# Single substitutions in an 82-residue minibinder against a copper-binding protein

The target was a copper-binding protein; the sequence used may represent one domain of it.

Target sequence: MKSLIKLTLATALAIGTVSGAFAQEFTKATVKKVDAKAKKVTLIHEELKSLEMPAMTMVFRVQDDAILEKLKEGANVEFVAERVNGKLTVTQVK

The binder was modelled on a face built from strands and loops, with one short helical contribution at Leu51. Lys32, Lys33, Lys40, Arg61 and Arg83 gave this face much positive charge, while Leu51, Met53, Met56, Met58, Val59 and Leu88 supplied nonpolar surface. Glu52 was an acidic exception in a loop.

Starting binder sequence: SEEVERLVRIIIELIIKLIDLLIKAAKDGSPEGREKARRIAKLIGYFTENLIETLELGDENMEEDMEDNINVLRRVIKEFEQ

Modelled complex:
Amino acid sequence: MKSLIKLTLATALAIGTVSGAFAQEFTKATVKKVDAKAKKVTLIHEELKSLEMPAMTMVFRVQDDAILEKLKEGANVEFVAERVNGKLTVTQVK
Amino acid sequence: SEEVERLVRIIIELIIKLIDLLIKAAKDGSPEGREKARRIAKLIGYFTENLIETLELGDENMEEDMEDNINVLRRVIKEFEQ
Repeated sequence: MKSLIKLTLATALAIGTVSGAFAQEFTKATVKKVDAKAKKVTLIHEELKSLEMPAMTMVFRVQDDAILEKLKEGANVEFVAERVNGKLTVTQVK
Repeated sequence: SEEVERLVRIIIELIIKLIDLLIKAAKDGSPEGREKARRIAKLIGYFTENLIETLELGDENMEEDMEDNINVLRRVIKEFEQ
């Protein structure tokens, strides 16, 4: 095994480990309203540190129907948001 | 509606205040001033996006949502006016 291959694998694992922070900080929110046709949700959310977004009421796109189903008006949820194709999008809900 | 027009005007006035703070921070020229300017520019983006989405939805909660945004705008502006 050449050291170049070992370095490439270690770099990939390190990137994956940092990116594996998908289990990192979820943000608390209340679901204010859901527009199922537009796949949009309005969340009253706590500070989104990764996006430098203050606590506010914000409209997000929803990535897919499985996530949309977890977002019921009035529910308290924990979520992850990121830009997907330039749009603020809910990508995880628990 | 007259109330929606009033709320939009207030939001725009507060965004203009953020723009003024951005210009002042950028004019400072220090690394701290540039970082402050970058953060303010990002916030202006979020409030502008939210205004667009709120107007596009146009639902019965539009006025309440605009008032929530005004409250956040006022808080953020106060923090940057230090």

Two binder helices formed most of the starting interface. On helix 2, Arg38 and Lys42 paired with target Glu52, Tyr46 lay among Leu51, Met53 and Leu88, and Glu49, Glu53 and Glu56 met basic target residues. On helix 3, Glu64, Asp65 and Asp68 all formed salt bridges with Lys32. Every structure and every effect on binding described here was computed by a structure prediction model; these are plausible estimates, not measurements.

Each mutant carried one substitution and was compared with the parent sequence, meaning the best design up to that point. A substitution entered the parent sequence only where this is stated.

1. The first mutant carried p.Tyr46Glu, in the middle of helix 2. Tyr46 hydrogen-bonded to the backbone of target Leu51 and lay against Leu51, Met53 and Leu88. Predicted binding was far weaker, and Tyr46 was retained. Glu46 kept contact only with Met53. The likely reason is that a charged side chain was a poor substitute for an aromatic one on a nonpolar patch.

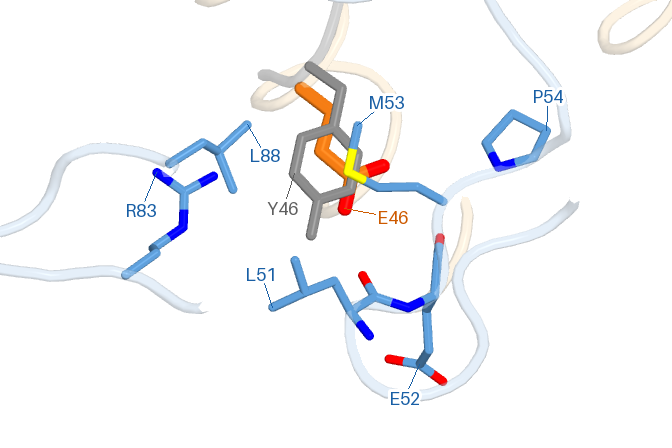
Close-up of p.Tyr46Glu with target residues Leu51, Glu52, Met53, Pro54, Arg83 and Leu88; the old side chain is gray, the new one orange and the target's residues blue. Here and below, any dashes link polar atoms that lie close in one sampled model; the text follows the consensus of the predictions, so the two can differ.

2. p.Arg38Lys was made near the start of helix 2, where Arg38 formed a salt bridge with target Glu52. The mutant ranked lower than the parent sequence by the model, so Arg38 stayed. Lys38 had the same charge but made no steady contact with the target. Positive charge alone was apparently not enough here; the shorter lysine side chain may not have held the pairing.

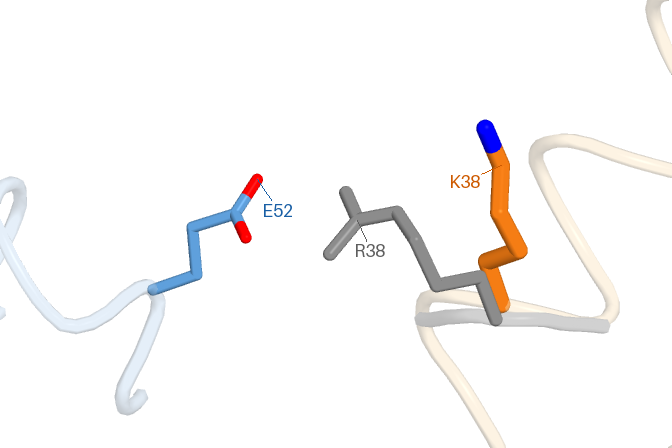
Close-up of p.Arg38Lys with target residue Glu52.

3. p.Arg75Lys lay in helix 3. Arg75 hydrogen-bonded to the backbone of target Ala55, its only listed contact. Predicted binding was essentially unchanged, and the parent sequence kept arginine. Lys75 had no steady contact with the target, which suggests that the lost hydrogen bond contributed little to the prediction.

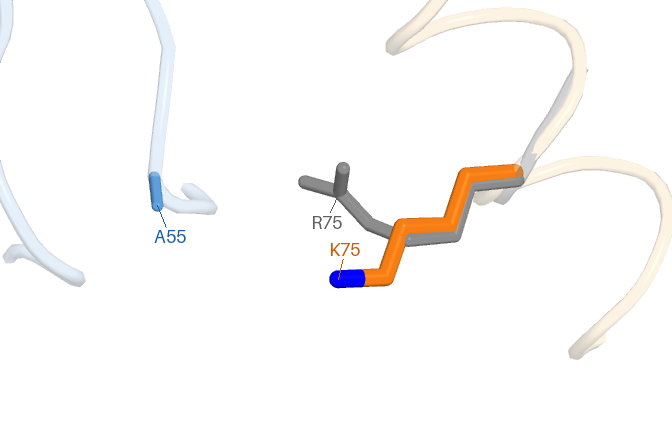
Close-up of p.Arg75Lys with target residue Ala55.

4. p.Arg38Leu returned to the residue paired with target Glu52, this time replacing it with a nonpolar side chain. The model placed this mutant far below the parent sequence, and the substitution was dropped. Leu38 made no steady contact with the target. Glu49 gained a contact with Leu88, but this did not offset the change. Leucine cannot pair with an acid, which probably explains much of the loss.

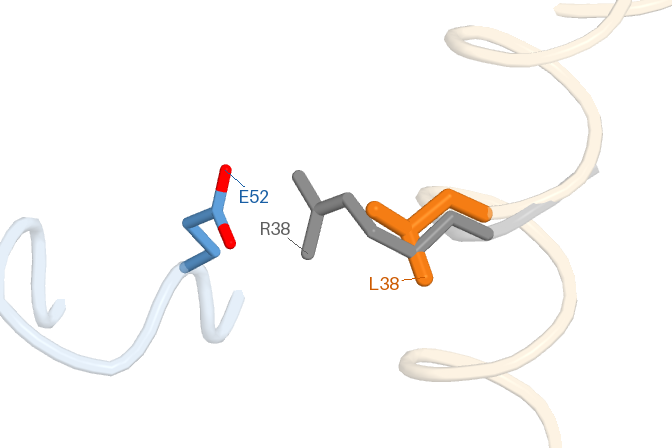
Close-up of p.Arg38Leu with target residue Glu52.

5. p.Asp65Ala was placed on helix 3, where Asp65 was one of three acidic residues in salt bridges with target Lys32. The mutant was predicted to bind more strongly, and p.Asp65Ala was carried into the parent sequence. Ala65 made only a marginal contact with Thr57. Elsewhere, Asp68 hydrogen-bonded to the Thr57 backbone, Leu57 reached Lys40, and the salt bridge to Lys33 passed from Asp59 to Glu60; Arg75 lost its hydrogen bond to Ala55. One possible reason is that removing an acid eased repulsion among neighboring negative charges, while Glu64 still held Lys32.

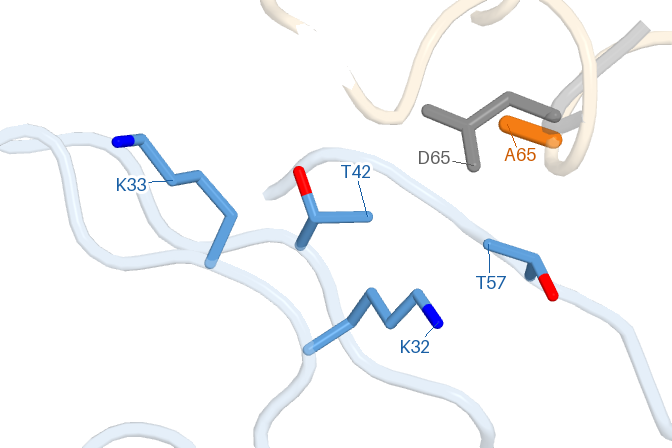
Close-up of p.Asp65Ala with target residues Lys32, Lys33, Thr42 and Thr57.

6. p.Asn61Asp, also on helix 3, added a negative charge where Asn61 had rested against target Lys32. Predicted binding was much weaker, and Asn61 was kept. This happened even though Asp61 formed a salt bridge with Lys33. Asp68 also paired with Lys32, while Leu57 lost its contacts with Asp35, Lys40 and Val59. Another acid close to Glu60 and Glu64 may have cost more through repulsion than its new salt bridge returned.

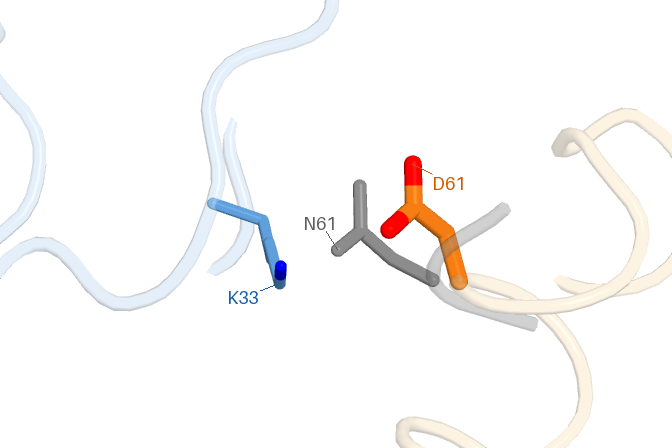
Close-up of p.Asn61Asp with target residue Lys33, the old binder laid onto the new pose.

7. p.Arg39Lys exchanged one basic residue for another on helix 2. Arg39 had only a slight contact with target Glu52. The mutant was about as likely to bind as the parent sequence, by the model, and arginine remained. Lys39 had the same slight contact. Keeping the positive charge near an acidic target residue plausibly explains the small effect.

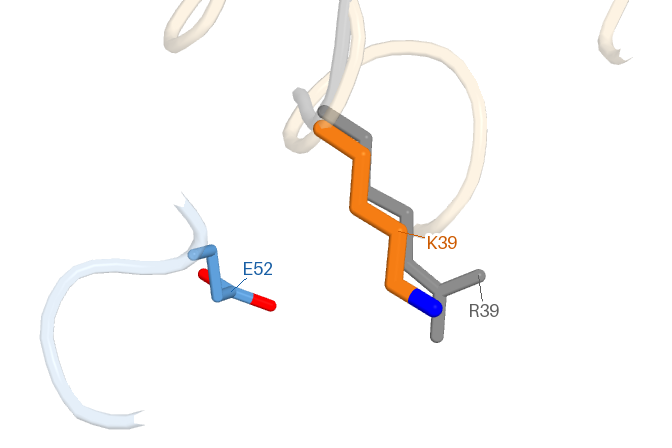
Close-up of p.Arg39Lys with target residue Glu52.

8. p.Glu53Phe replaced an acid at the center of several contacts: Glu53 formed salt bridges with target Lys40 and Arg61 and touched Val59. The substitution was predicted to weaken binding greatly and was not kept. Phe53 lay against Met58 and Val59, and Leu57 lost its contacts with Asp35, Lys40 and Val59. The added nonpolar contact apparently did not repay the loss of two salt bridges.

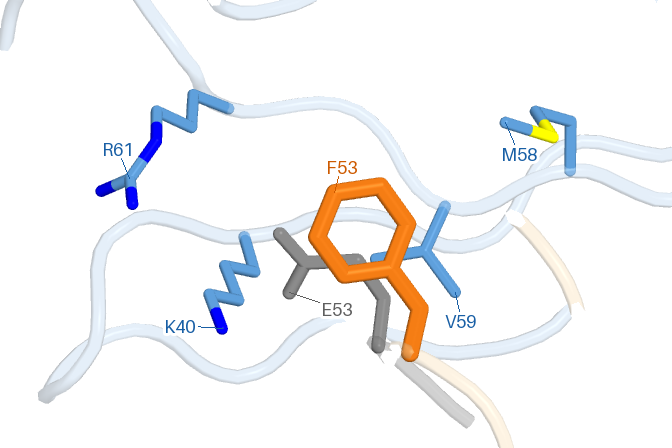
Close-up of p.Glu53Phe with target residues Lys40, Met58, Val59 and Arg61.

9. p.Arg39Tyr tested an aromatic residue where Arg39 had only grazed target Glu52. The mutant was less likely to bind, by the model, and Arg39 was retained. Tyr39 came lightly against both Glu52 and Pro54. Farther away, the Asn50 hydrogen bond to the Thr57 backbone, the Glu60 salt bridge with Lys33 and the Asn61 contact with Lys32 were all lost. Losing a positive charge near Glu52 may have contributed, since lysine had been tolerated here.

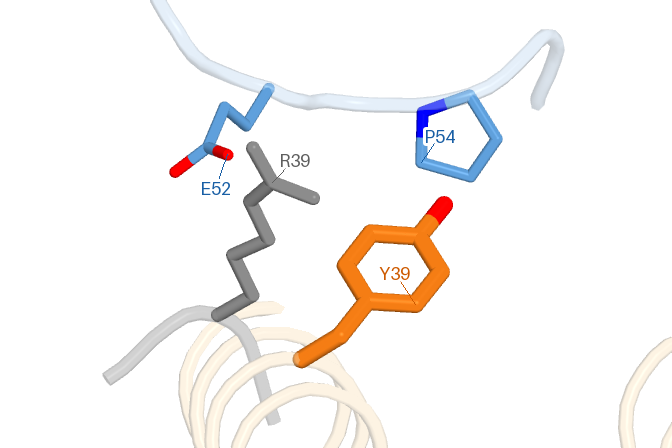
Close-up of p.Arg39Tyr with target residues Glu52 and Pro54.

10. p.Glu53Tyr revisited the acid that paired with target Lys40 and Arg61, now with a side chain both aromatic and polar. Predicted binding was weaker, and glutamate stayed in the parent sequence. Tyr53 hydrogen-bonded to Asp35 and touched Lys40 and Val59, whereas Leu57 lost contact with Lys40 and Val59. A neutral tyrosine could not replace the two salt bridges, the probable source of the loss.

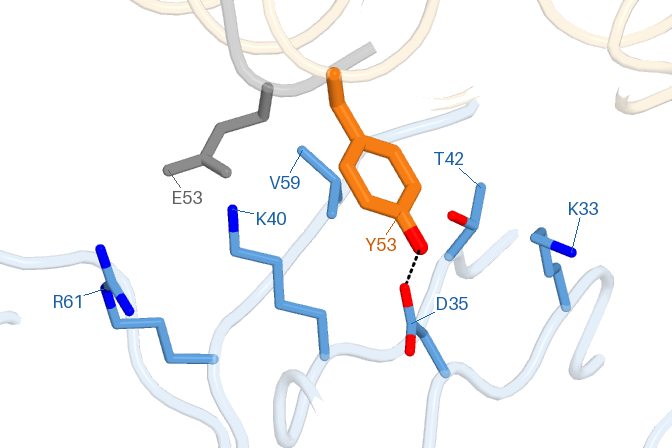
Close-up of p.Glu53Tyr with target residues Lys33, Asp35, Lys40, Thr42, Val59 and Arg61.

11. p.Tyr46Asp put a short acid in place of the tyrosine that touched target Leu51, Met53 and Leu88. The mutant ranked far lower by the model, leaving Tyr46 in place. Asp46 formed a salt bridge with Arg83, but the predicted pose shifted and Lys42 lost its salt bridge with Glu52. As with glutamate at this position, a charged side chain probably could not replace the aromatic contact with nonpolar residues.

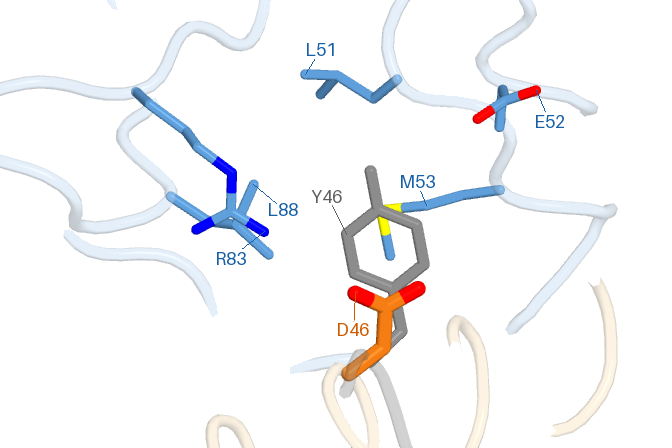
Close-up of p.Tyr46Asp with target residues Leu51, Glu52, Met53, Arg83 and Leu88.

12. p.Asn61Pro introduced proline into helix 3 at the residue resting against target Lys32. A large drop in predicted binding followed, and the parent sequence kept Asn61. Pro61 only grazed Lys33, Glu60 lost its salt bridge with Lys33, and Val72 lost contact with Pro54. Proline commonly disrupts helices, which may account for the result.

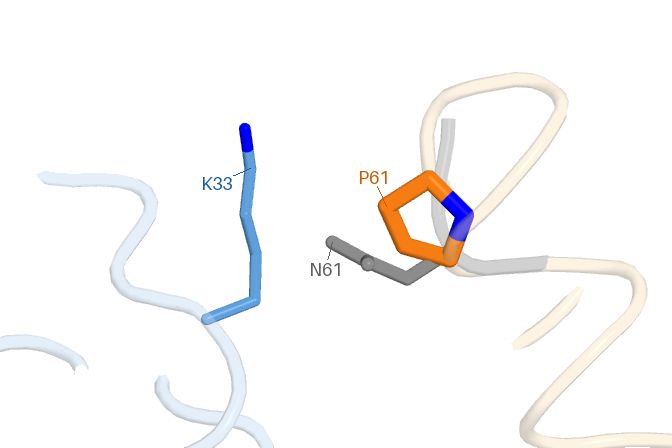
Close-up of p.Asn61Pro with target residue Lys33, the old binder laid onto the new pose.

13. p.Arg38Tyr exchanged the partner of target Glu52 for a large aromatic residue. Binding was predicted to be weaker than for the parent sequence, and Arg38 was kept. Tyr38 made only slight contact with Glu52. Its size evidently did not make up for the missing salt bridge, in keeping with the losses seen for lysine and leucine here.

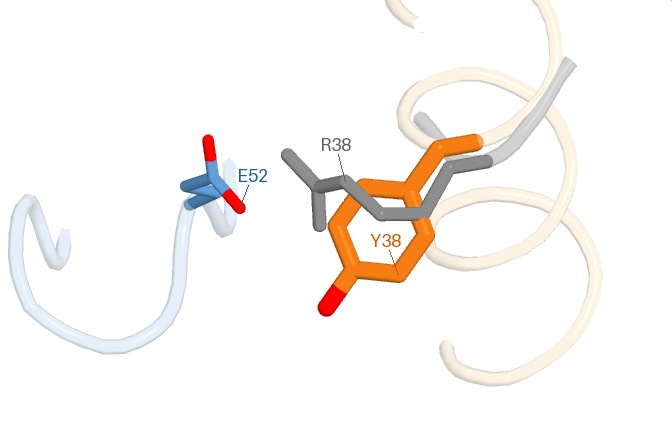
Close-up of p.Arg38Tyr with target residue Glu52.

14. p.Leu57His was made toward the end of helix 2, where Leu57 touched target Asp35, Lys40 and Val59. The model ranked the mutant far lower, and leucine was retained. His57 touched the same three residues, so its own contacts do not explain the result. Other changes were mixed: Asn50 lost its hydrogen bond to the Val59 backbone and Asn61 left Lys32, while Asp59 replaced Glu60 in pairing with Lys33. The more polar histidine may simply have suited this place less well than leucine.

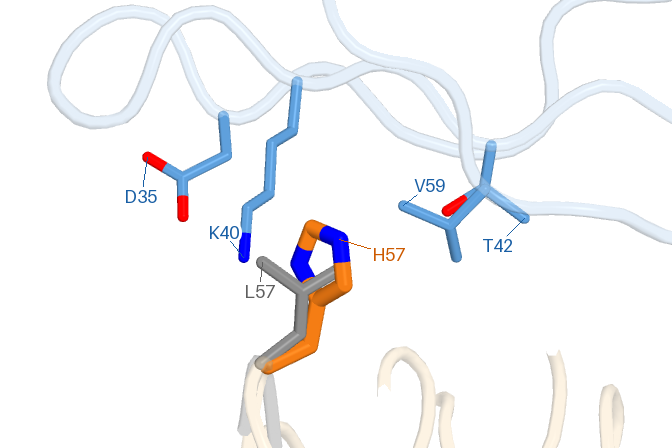
Close-up of p.Leu57His with target residues Asp35, Lys40, Thr42 and Val59.

15. p.Glu64Gln removed a charge from helix 3 while nearly preserving side-chain size. Glu64 had formed a salt bridge with target Lys32. Predicted binding was far weaker, and Glu64 stayed. Gln64 scarcely met Lys32. Asp68 paired with that lysine instead, but lost its hydrogen bond to the Thr57 backbone, and Glu60 released Lys33. The negative charge of Glu64 was probably what mattered.

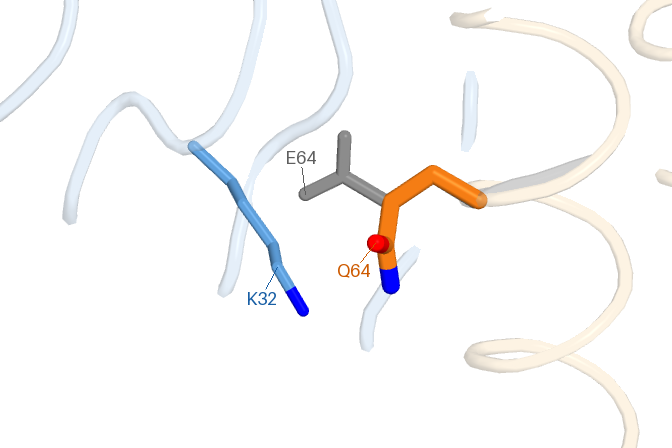
Close-up of p.Glu64Gln with target residue Lys32, the old binder laid onto the new pose.

16. p.Asn61Leu placed a nonpolar side chain where Asn61 had touched target Lys32. The model saw little difference between this mutant and the parent sequence, which kept asparagine. Leu61 touched both Lys32 and Lys33, but Leu57 lost contact with Asp35 and Lys40, and Glu60 lost its salt bridge with Lys33. These gains and losses may have roughly balanced.

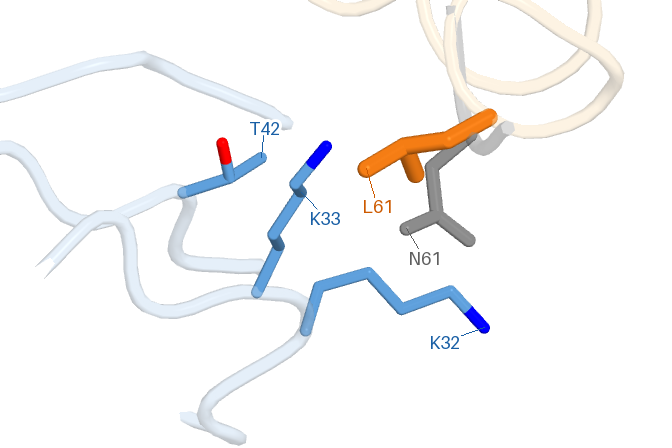
Close-up of p.Asn61Leu with target residues Lys32, Lys33 and Thr42.

17. p.Asn61Thr put a small side chain, part polar and part nonpolar, at the same contact with target Lys32. It was predicted to strengthen binding and was carried into the parent sequence. Thr61 touched Lys32, Lys33 and Thr42; Tyr46 also reached Met58, and Ala65 settled against Thr57. The losses at Leu57 and Glu60 matched those seen with leucine, so they do not separate the two mutants. Threonine's mixed character may have suited this partly polar surface better.

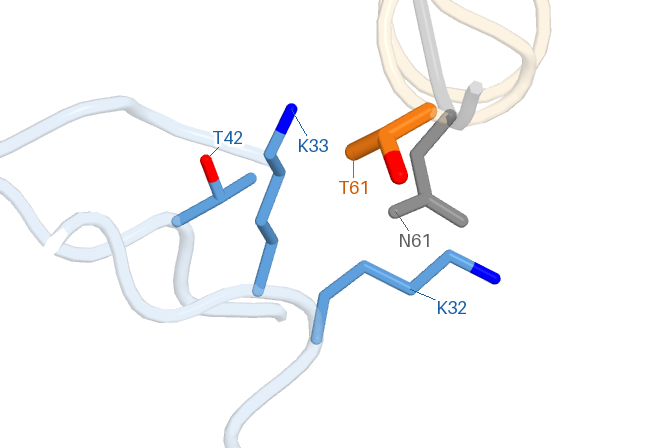
Close-up of p.Asn61Thr with target residues Lys32, Lys33 and Thr42.

The best design overall was therefore the parent sequence carrying p.Asp65Ala and p.Asn61Thr. It ranked far higher than the starting binder by the model, and its predicted interface was confident.

Final binder sequence: SEEVERLVRIIIELIIKLIDLLIKAAKDGSPEGREKARRIAKLIGYFTENLIETLELGDETMEEAMEDNINVLRRVIKEFEQ

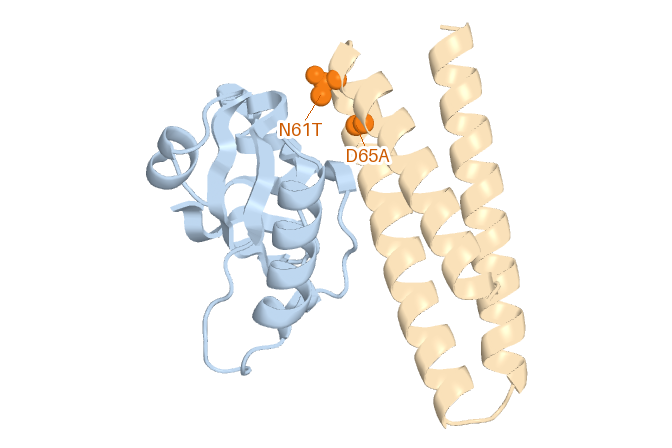
The whole final complex, with the target pale blue, the binder pale orange and the side chains that differ from the start, Thr61 and Ala65, as orange spheres.

What this target wanted from a binder, according to the predictions, was an aromatic anchor surrounded by well-placed charges. Position 46 favored tyrosine against Leu51, Met53 and Leu88; both acids tried there were strongly disfavored. Position 38 favored arginine opposite Glu52, since lysine, leucine and tyrosine all ranked lower. Position 39 accepted either basic residue but not tyrosine.

Acids were favored where they met the target's basic residues: Glu53 with Lys40 and Arg61, and Glu64 with Lys32. More acid was not always better, however. Alanine was preferred to aspartate at position 65, and a new aspartate at position 61 was strongly disfavored despite its salt bridge. Position 61 instead favored small, neutral threonine, tolerated leucine and disfavored proline. Leucine was preferred to histidine at position 57, although the contacts did not show why. Position 75 appeared permissive, at least between arginine and lysine.

Lys42, Glu49, Asn50 and Glu56 also contacted the target in the final model, but were never varied, so their importance remains an inference. The predictions favored keeping the tyrosine anchor and the established charge pairs, and avoiding charge on the nonpolar patch, neutral replacements for Glu53 or Glu64, and extra acids crowded along helix 3.